The target is chloroplastic adenylate kinase from green plants (Viridiplantae).

Target sequence: ALADPLKVMISGAPASGKGTQCELIKTKYQLAHISAGDLLRAEIAAGSENGKRAKEFMEKGQLVPDEIVVNMVKERLRQPDAQENGWLLDGYPRSYSQAMALETLEIRPDTFILLDVPDELLVERVVGRRLDPVTGKIYHLKYSPPENEEIASRLTQRFDDTEEKVKLRLETYYQNIESLLSTYENIIVKVQGDATVDAVFAKIDELLGSILEKKNEMVSST

Starting minibinder sequence: MKLTREEAKEALKKYQLELFEAIEEDGLDYDIFDAMDDFVIFVMLNSENPEDALPDFIEYLKSQQ

Folding the sequences together gives this model.
Amino acid sequence: ALADPLKVMISGAPASGKGTQCELIKTKYQLAHISAGDLLRAEIAAGSENGKRAKEFMEKGQLVPDEIVVNMVKERLRQPDAQENGWLLDGYPRSYSQAMALETLEIRPDTFILLDVPDELLVERVVGRRLDPVTGKIYHLKYSPPENEEIASRLTQRFDDTEEKVKLRLETYYQNIESLLSTYENIIVKVQGDATVDAVFAKIDELLGSILEKKNEMVSST
Amino acid sequence: MKLTREEAKEALKKYQLELFEAIEEDGLDYDIFDAMDDFVIFVMLNSENPEDALPDFIEYLKSQQ
Repeated sequence: ALADPLKVMISGAPASGKGTQCELIKTKYQLAHISAGDLLRAEIAAGSENGKRAKEFMEKGQLVPDEIVVNMVKERLRQPDAQENGWLLDGYPRSYSQAMALETLEIRPDTFILLDVPDELLVERVVGRRLDPVTGKIYHLKYSPPENEEIASRLTQRFDDTEEKVKLRLETYYQNIESLLSTYENIIVKVQGDATVDAVFAKIDELLGSILEKKNEMVSST
Repeated sequence: MKLTREEAKEALKKYQLELFEAIEEDGLDYDIFDAMDDFVIFVMLNSENPEDALPDFIEYLKSQQ
């Protein structure tokens, strides 16, 4: 276990490659990968106290209060793997209220990685996507085209992969991120995501490695 | 757009437990908070009757697998 392990938040727009980068970070740094959505699902399924409270709000037609979800995150972060190895909080917080709830509990990351991909590339990644209904394989007309015309002739596009829907998803994402900027302004690091998976990860790896080195220096000197 | 974002958010509040249960029952690998955001957008664009939107949205999510 590290004396002062990494504590990372990461955010990225739809189709930004965030999921791929999270897997690479988790694999190299052995961080406890934490999804608030998965916690909520697990707590409800287990019938925990927080899960029961959350379900009661849903049954009443109300959104789950941020306090309940943040407490689930807090409890997860107290587990041995997160405490000993560090953590990667994936796609949370998503609003100012959630960020302030985390601050109230003094849950603070070392860095907040913001994957920065131009809108045009995000739209291209989604609208060019195609599904082979026979095999289930996903193609992209530009980046991973079908091998032959037999496959090409049967490909389908998901009806919600339109430019209009992608732009609305992006609008929601940017509104959420904008609401967080003041809370995390001193630790946000924008990483350009319009490069290969390996090139993007190399930048993230350099950032995290530098932070970890500084943490080890501080521990040694105290 | 058929419904306002606020009208679609009210539909989310009403149907969120059914959405959650469908995702769990079908074993869909989809972040629930992303699904909630996407459901709001789906209702805004595709339905004047939110009651019918949920089954259509679940089929959409299955197609993403």

All structures and binding outcomes described here come from computation, and none has been measured.

## Mutant 1

Q: What does L28I do in the loop after the binder's first helix?

A: Predicted affinity is higher, and L28I is carried forward. Either residue hydrogen-bonds to target R41 through its backbone. Elsewhere, binder D37 gains contact with target T172, while binder Q64 loosens from target R158. These shifts do not clearly explain the gain.

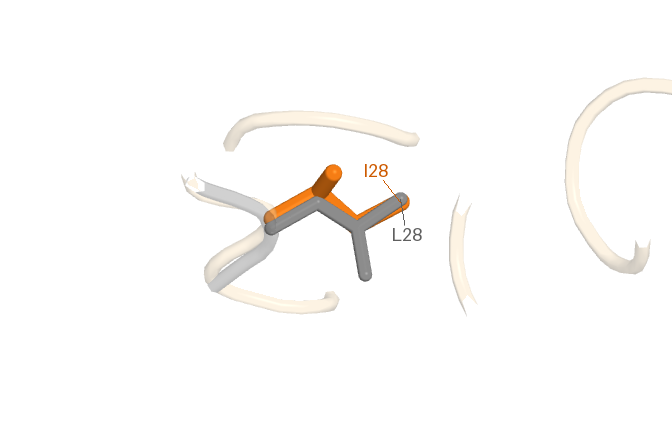
L28I, with no target residue near enough to draw; close-ups show old side chains in gray, new ones in orange and target residues in blue. Here and below, any dashes link polar atoms that lie close in one sampled model; the description keeps to bonds found in a majority of the models.

## Mutant 2

Q: How does D29N, in the same binder loop, fare?

A: It is predicted to be neutral and is not kept. Neither residue touches the target consistently, which may be why losing the charge matters little.

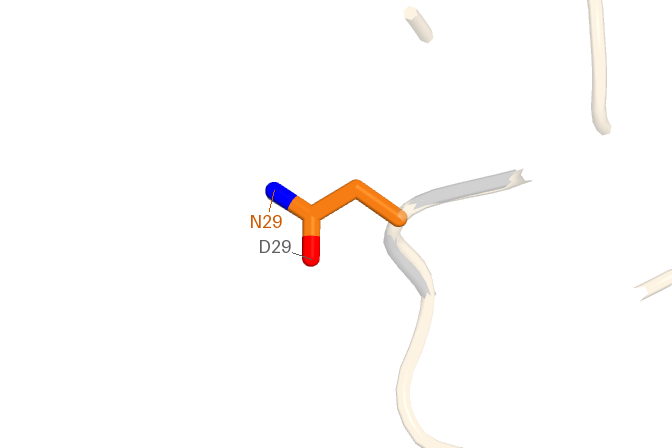
D29N, with no target residue close enough to show.

## Mutant 3

Q: What happens with Y30E+I41F+L45F, in the binder's loop and second helix?

A: Predicted affinity is lower, so the mutant is dropped. Binder position 30 keeps its backbone hydrogen bond to target R41. Binder F41 adds target F159, D160 and K165 to isoleucine's partners, L168 and R169. Binder F45 holds target K165 and L168 but loses E164. The rings may crowd this surface, though no substitution can be singled out.

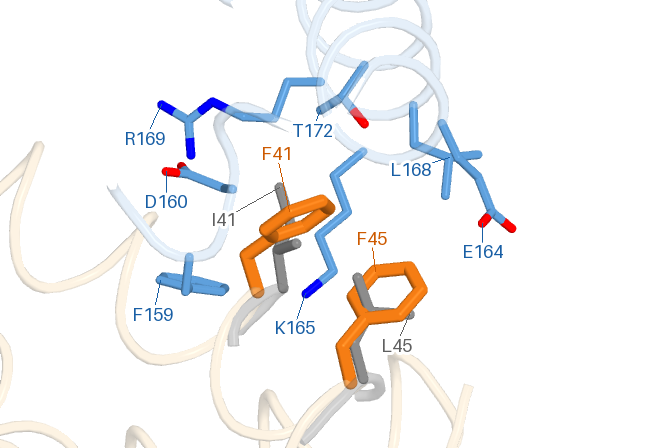
I41F+L45F beside target F159, D160, E164, K165, L168 and R169.

## Mutant 4

Q: What about L45R alone, in the binder's second helix?

A: The substitution is predicted to be deleterious and is discarded. Arginine retains leucine's contacts with target E164, K165 and L168 and adds a salt bridge to E164, so the contacts do not explain the loss. A compact hydrophobic side chain may simply suit the surface around target L168 better.

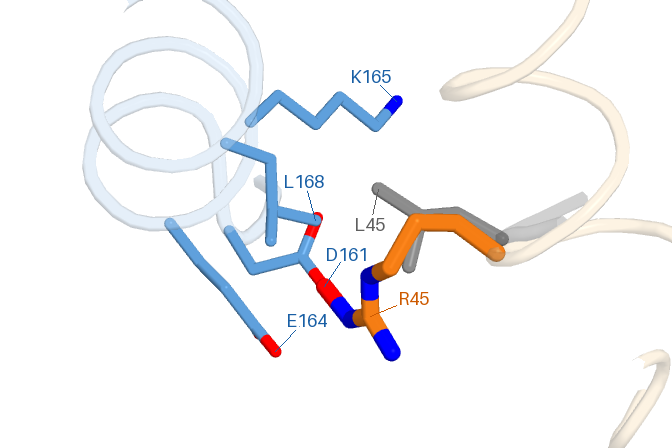
L45R with target D161, E164, K165 and L168.

## Mutant 5

Q: How does Y30I+I41H+Q64E, spanning the binder's loop and its second and third helices, compare?

A: Predicted affinity is about the same, and the best design so far stands. Binder I30 preserves the backbone bond to target R41. Binder H41 stays against target L168 and R169 and adds a hydrogen bond to T172. Binder E64 forms a salt bridge with target R158, which glutamine only grazed. Binder D38, however, now lies near target D160, and repulsion between them may offset the new bonds.

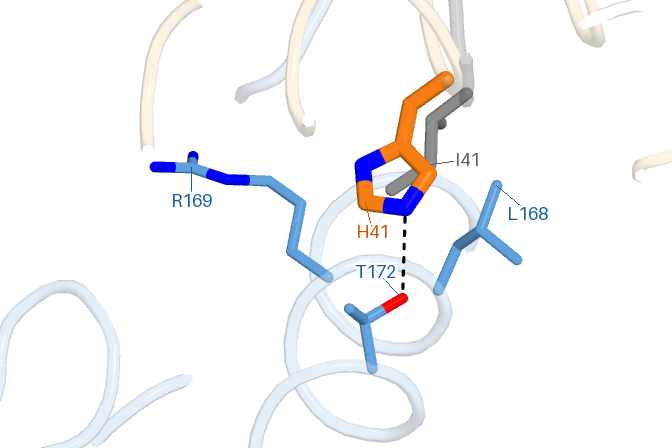
I41H with target L168, R169 and T172.

## Mutant 6

Q: What is the effect of F33L, early in the binder's second helix?

A: Predicted affinity is lower, and phenylalanine stays. Its ring rests against target A36, G37, L40, V69, Y92 and R94, whereas leucine reaches only A36 and G37. The smaller side chain probably leaves this largely hydrophobic pocket underfilled.

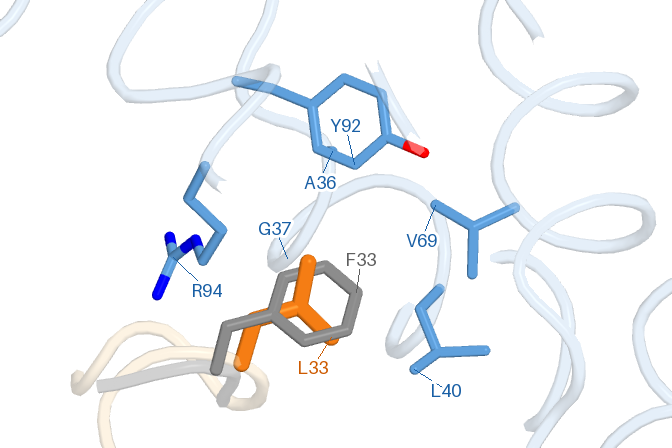
F33L among target A36, G37, L40, V69, Y92 and R94.

## Mutant 7

Q: What comes of I23L+E24K+L45N, in the binder's first two helices?

A: The combination is predicted to be deleterious and is set aside. Binder L23 sits more closely against target R41 than isoleucine did. But E24K removes the salt bridge to that arginine and puts a like charge nearby, while binder N45 keeps target K165 and loses E164 and L168. Either loss could contribute.

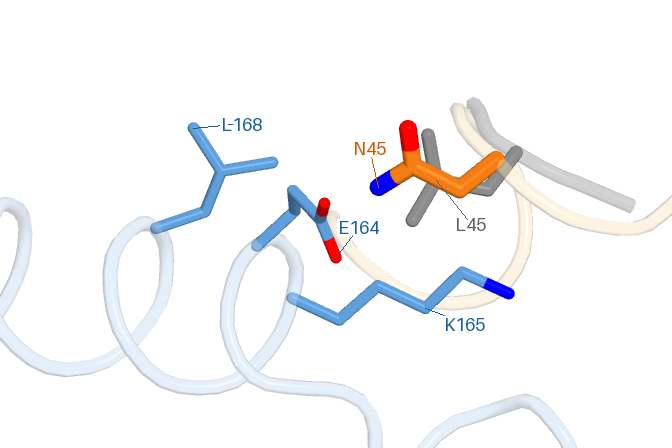
L45N with target E164, K165 and L168.

## Mutant 8

Q: How does I41F behave alone in the binder's second helix?

A: It is predicted to be deleterious, so isoleucine remains. The ring keeps target L168 and R169 and adds T172. Elsewhere, binder F20 loses target L40, and binder D31 approaches the similarly charged target D38. The bulky ring may nudge the binder into a poorer fit, although these contacts do not settle the cause.

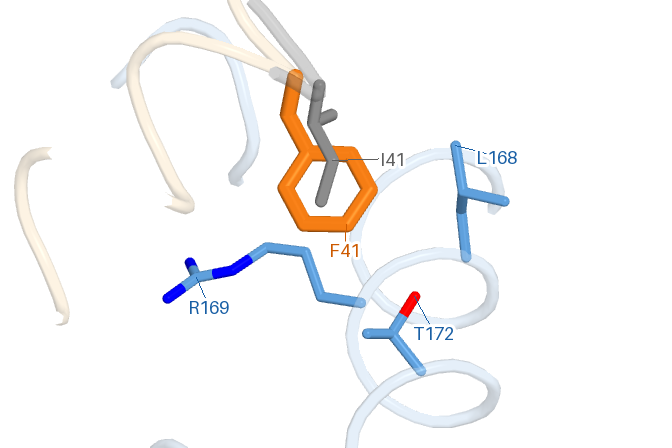
I41F beside target L168, R169 and T172.

## Mutant 9

Q: What does E24D do in the binder's first helix?

A: Predicted affinity is essentially unchanged, and the substitution is not adopted. The shorter acid still forms the salt bridge to target R41, though binder I28 loses its backbone bond there. Charge appears to matter more than length.

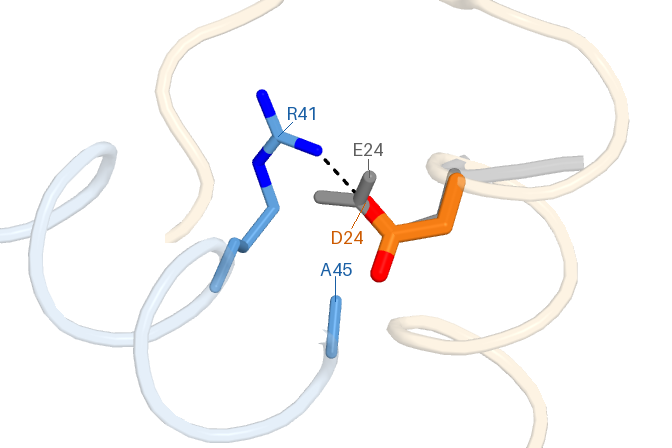
E24D with target R41 and A45.

## Mutant 10

Q: How does F20L+I41M+L45Y, across the binder's first two helices, turn out?

A: Predicted affinity is lower, and the best design so far is retained. Binder L20 keeps target R41 and I44 but trades L40 for M58. Binder M41 adds target K165 to L168 and R169, while binder Y45 holds only K165, losing E164 and L168. Binder I28 and I32 also let go of target R41. The cost cannot be assigned to one substitution.

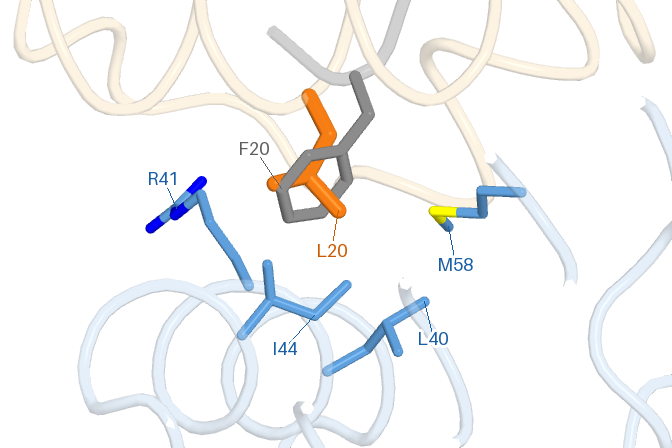
F20L with target L40, R41, I44 and M58.

## Mutant 11

Q: What follows from N46Q, in the loop after the binder's second helix?

A: It is predicted to be neutral and is left behind. Asparagine touches target F159, whereas glutamine finds no lasting partner. Binder K2 gains a salt bridge to target E164, which may compensate.

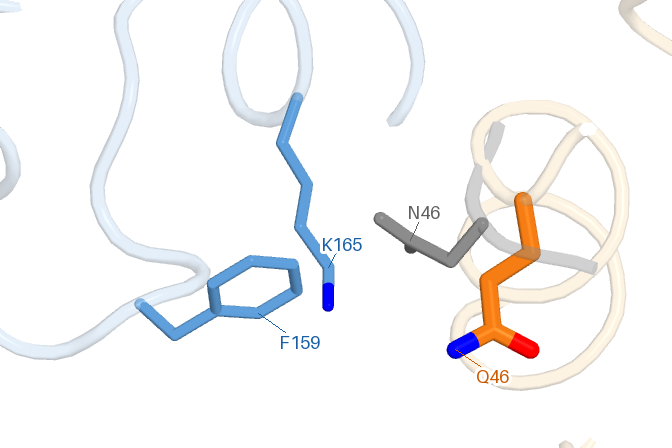
N46Q near target F159 and K165.

## Mutant 12

Q: What is the result of I23L+D26E+I32L, in the binder's first two helices?

A: The combination is predicted to be beneficial and becomes the best design so far, with L28I retained. Binder L23 lies against target R41 and makes a backbone hydrogen bond to it, where isoleucine made only glancing contact. Binder L32 adds target L40 to G37 and R41. Neither acid at binder position 26 engages the target steadily. Elsewhere, binder D31 gains a hydrogen bond to the backbone of target G37, and binder K2 pairs with target E164. A snugger fit around target R41 is a plausible cause, but no substitution is isolated, and I23L also appeared in the unfavorable mutant 7.

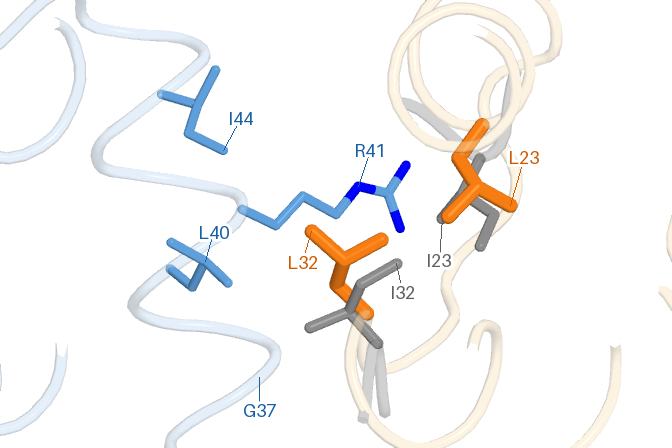
I23L+I32L with target G37, L40, R41 and I44.

## Mutant 13

Q: What happens with D31I+F33L+D37L, around the start of the binder's second helix?

A: Predicted affinity is far lower, and the mutant is dropped. No reliable binding arrangement emerges, so its contacts cannot be read. Beforehand, binder D31 hydrogen-bonds to target S35 and the backbone of G37 and D38, binder F33 fills its pocket, and binder D37 forms a salt bridge with target R94. F33L alone is already predicted to be deleterious, and removing both polar anchors probably adds to the cost.

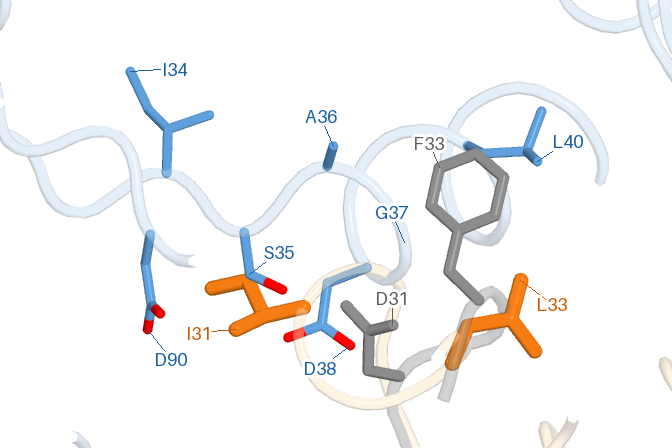
D31I+F33L laid onto the earlier design's pose, near target S35, A36, G37, D38 and L40.

## Mutant 14

Q: How does Y60H fare in the binder's third helix?

A: Predicted affinity holds about level, and tyrosine is kept. Histidine still touches target F159 and hydrogen-bonds to D160, but gives up R158 and the bonds to the backbone of F159 and D160. A smaller polar ring seems sufficient here.

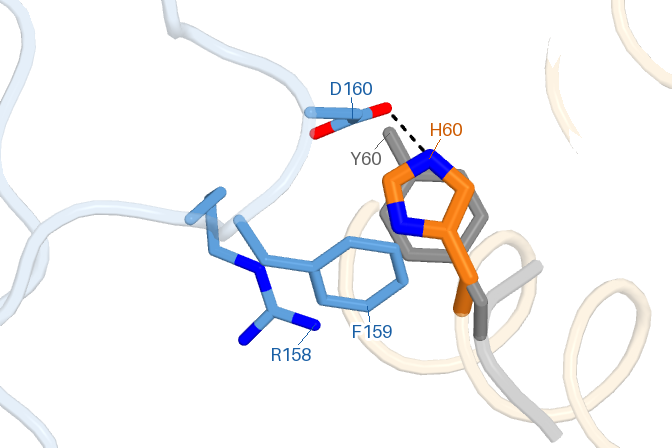
Y60H with target R158, F159 and D160.

## Mutant 15

Q: What does F20L do alone in the binder's first helix?

A: It is predicted to be neutral, leaving the best design so far in place. Leucine keeps target R41 and I44 and exchanges A45 for M58. This patch apparently accepts either hydrophobic residue, which suggests that the loss in mutant 10, on an earlier design, involves its other substitutions.

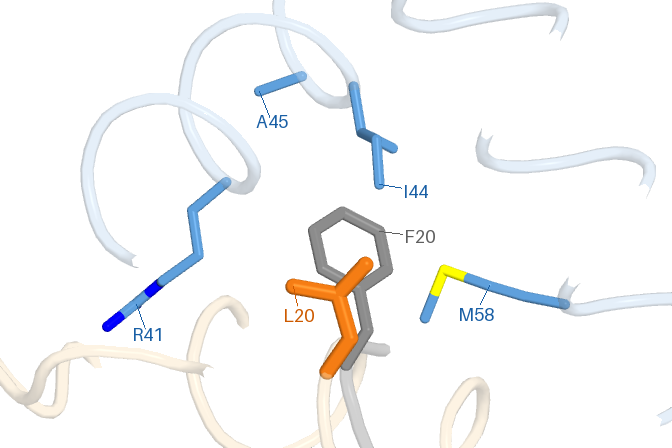
F20L with target R41, I44, A45 and M58.

## Mutant 16

Q: What comes of Q16S+L23A+L45K, in the binder's first two helices?

A: Predicted affinity is lower, and the mutant is not kept. Binder S16 only brushes target M58 and lacks glutamine's hydrogen bond to the backbone of target Q62. Binder A23 loses its hold on target R41. Binder K45 touches target K165 and L168 and forms a salt bridge with E164, echoing L45R. The shortened side chains and the new charge may each contribute.

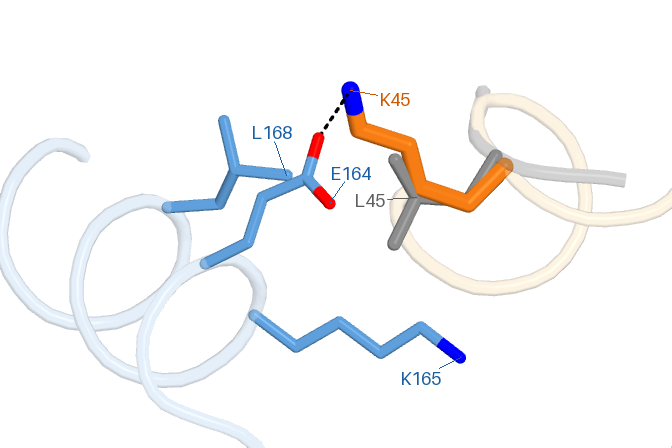
L45K with target E164, K165 and L168.

## What the target wants

The best design overall is mutant 12, which carries I23L+D26E+L28I+I32L and has higher predicted affinity than the starting minibinder.

Final sequence: MKLTREEAKEALKKYQLELFEALEEEGIDYDLFDAMDDFVIFVMLNSENPEDALPDFIEYLKSQQ

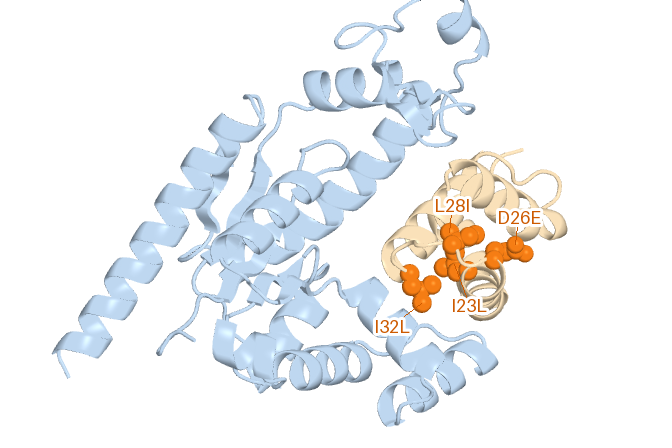
The final complex, with the target in pale blue, the binder in pale orange and side chains that differ from the start as orange spheres.

Around target R41, the predictions favor leucines at binder 23 and 32, phenylalanine or leucine at 20, and an acid at 24. Binder 28 and 30 bond to this arginine through their backbones, with isoleucine preferred over leucine at 28. Binder F33 is favored for the pocket by target L40 and V69. Beside it, binder D31 supplies hydrogen bonds and D34 and D37 pair with target R94, though none of these acids is tested alone.

Against target L168, the predictions favor the aliphatic binder residues I41 and L45, while tyrosine or histidine serves at binder 60, by target F159 and D160. They argue against shrinking binder F33, especially along with making D31 and D37 hydrophobic, and against phenylalanine at 41. Every mutant that replaces binder L45 has lower predicted affinity, even those that gain a salt bridge.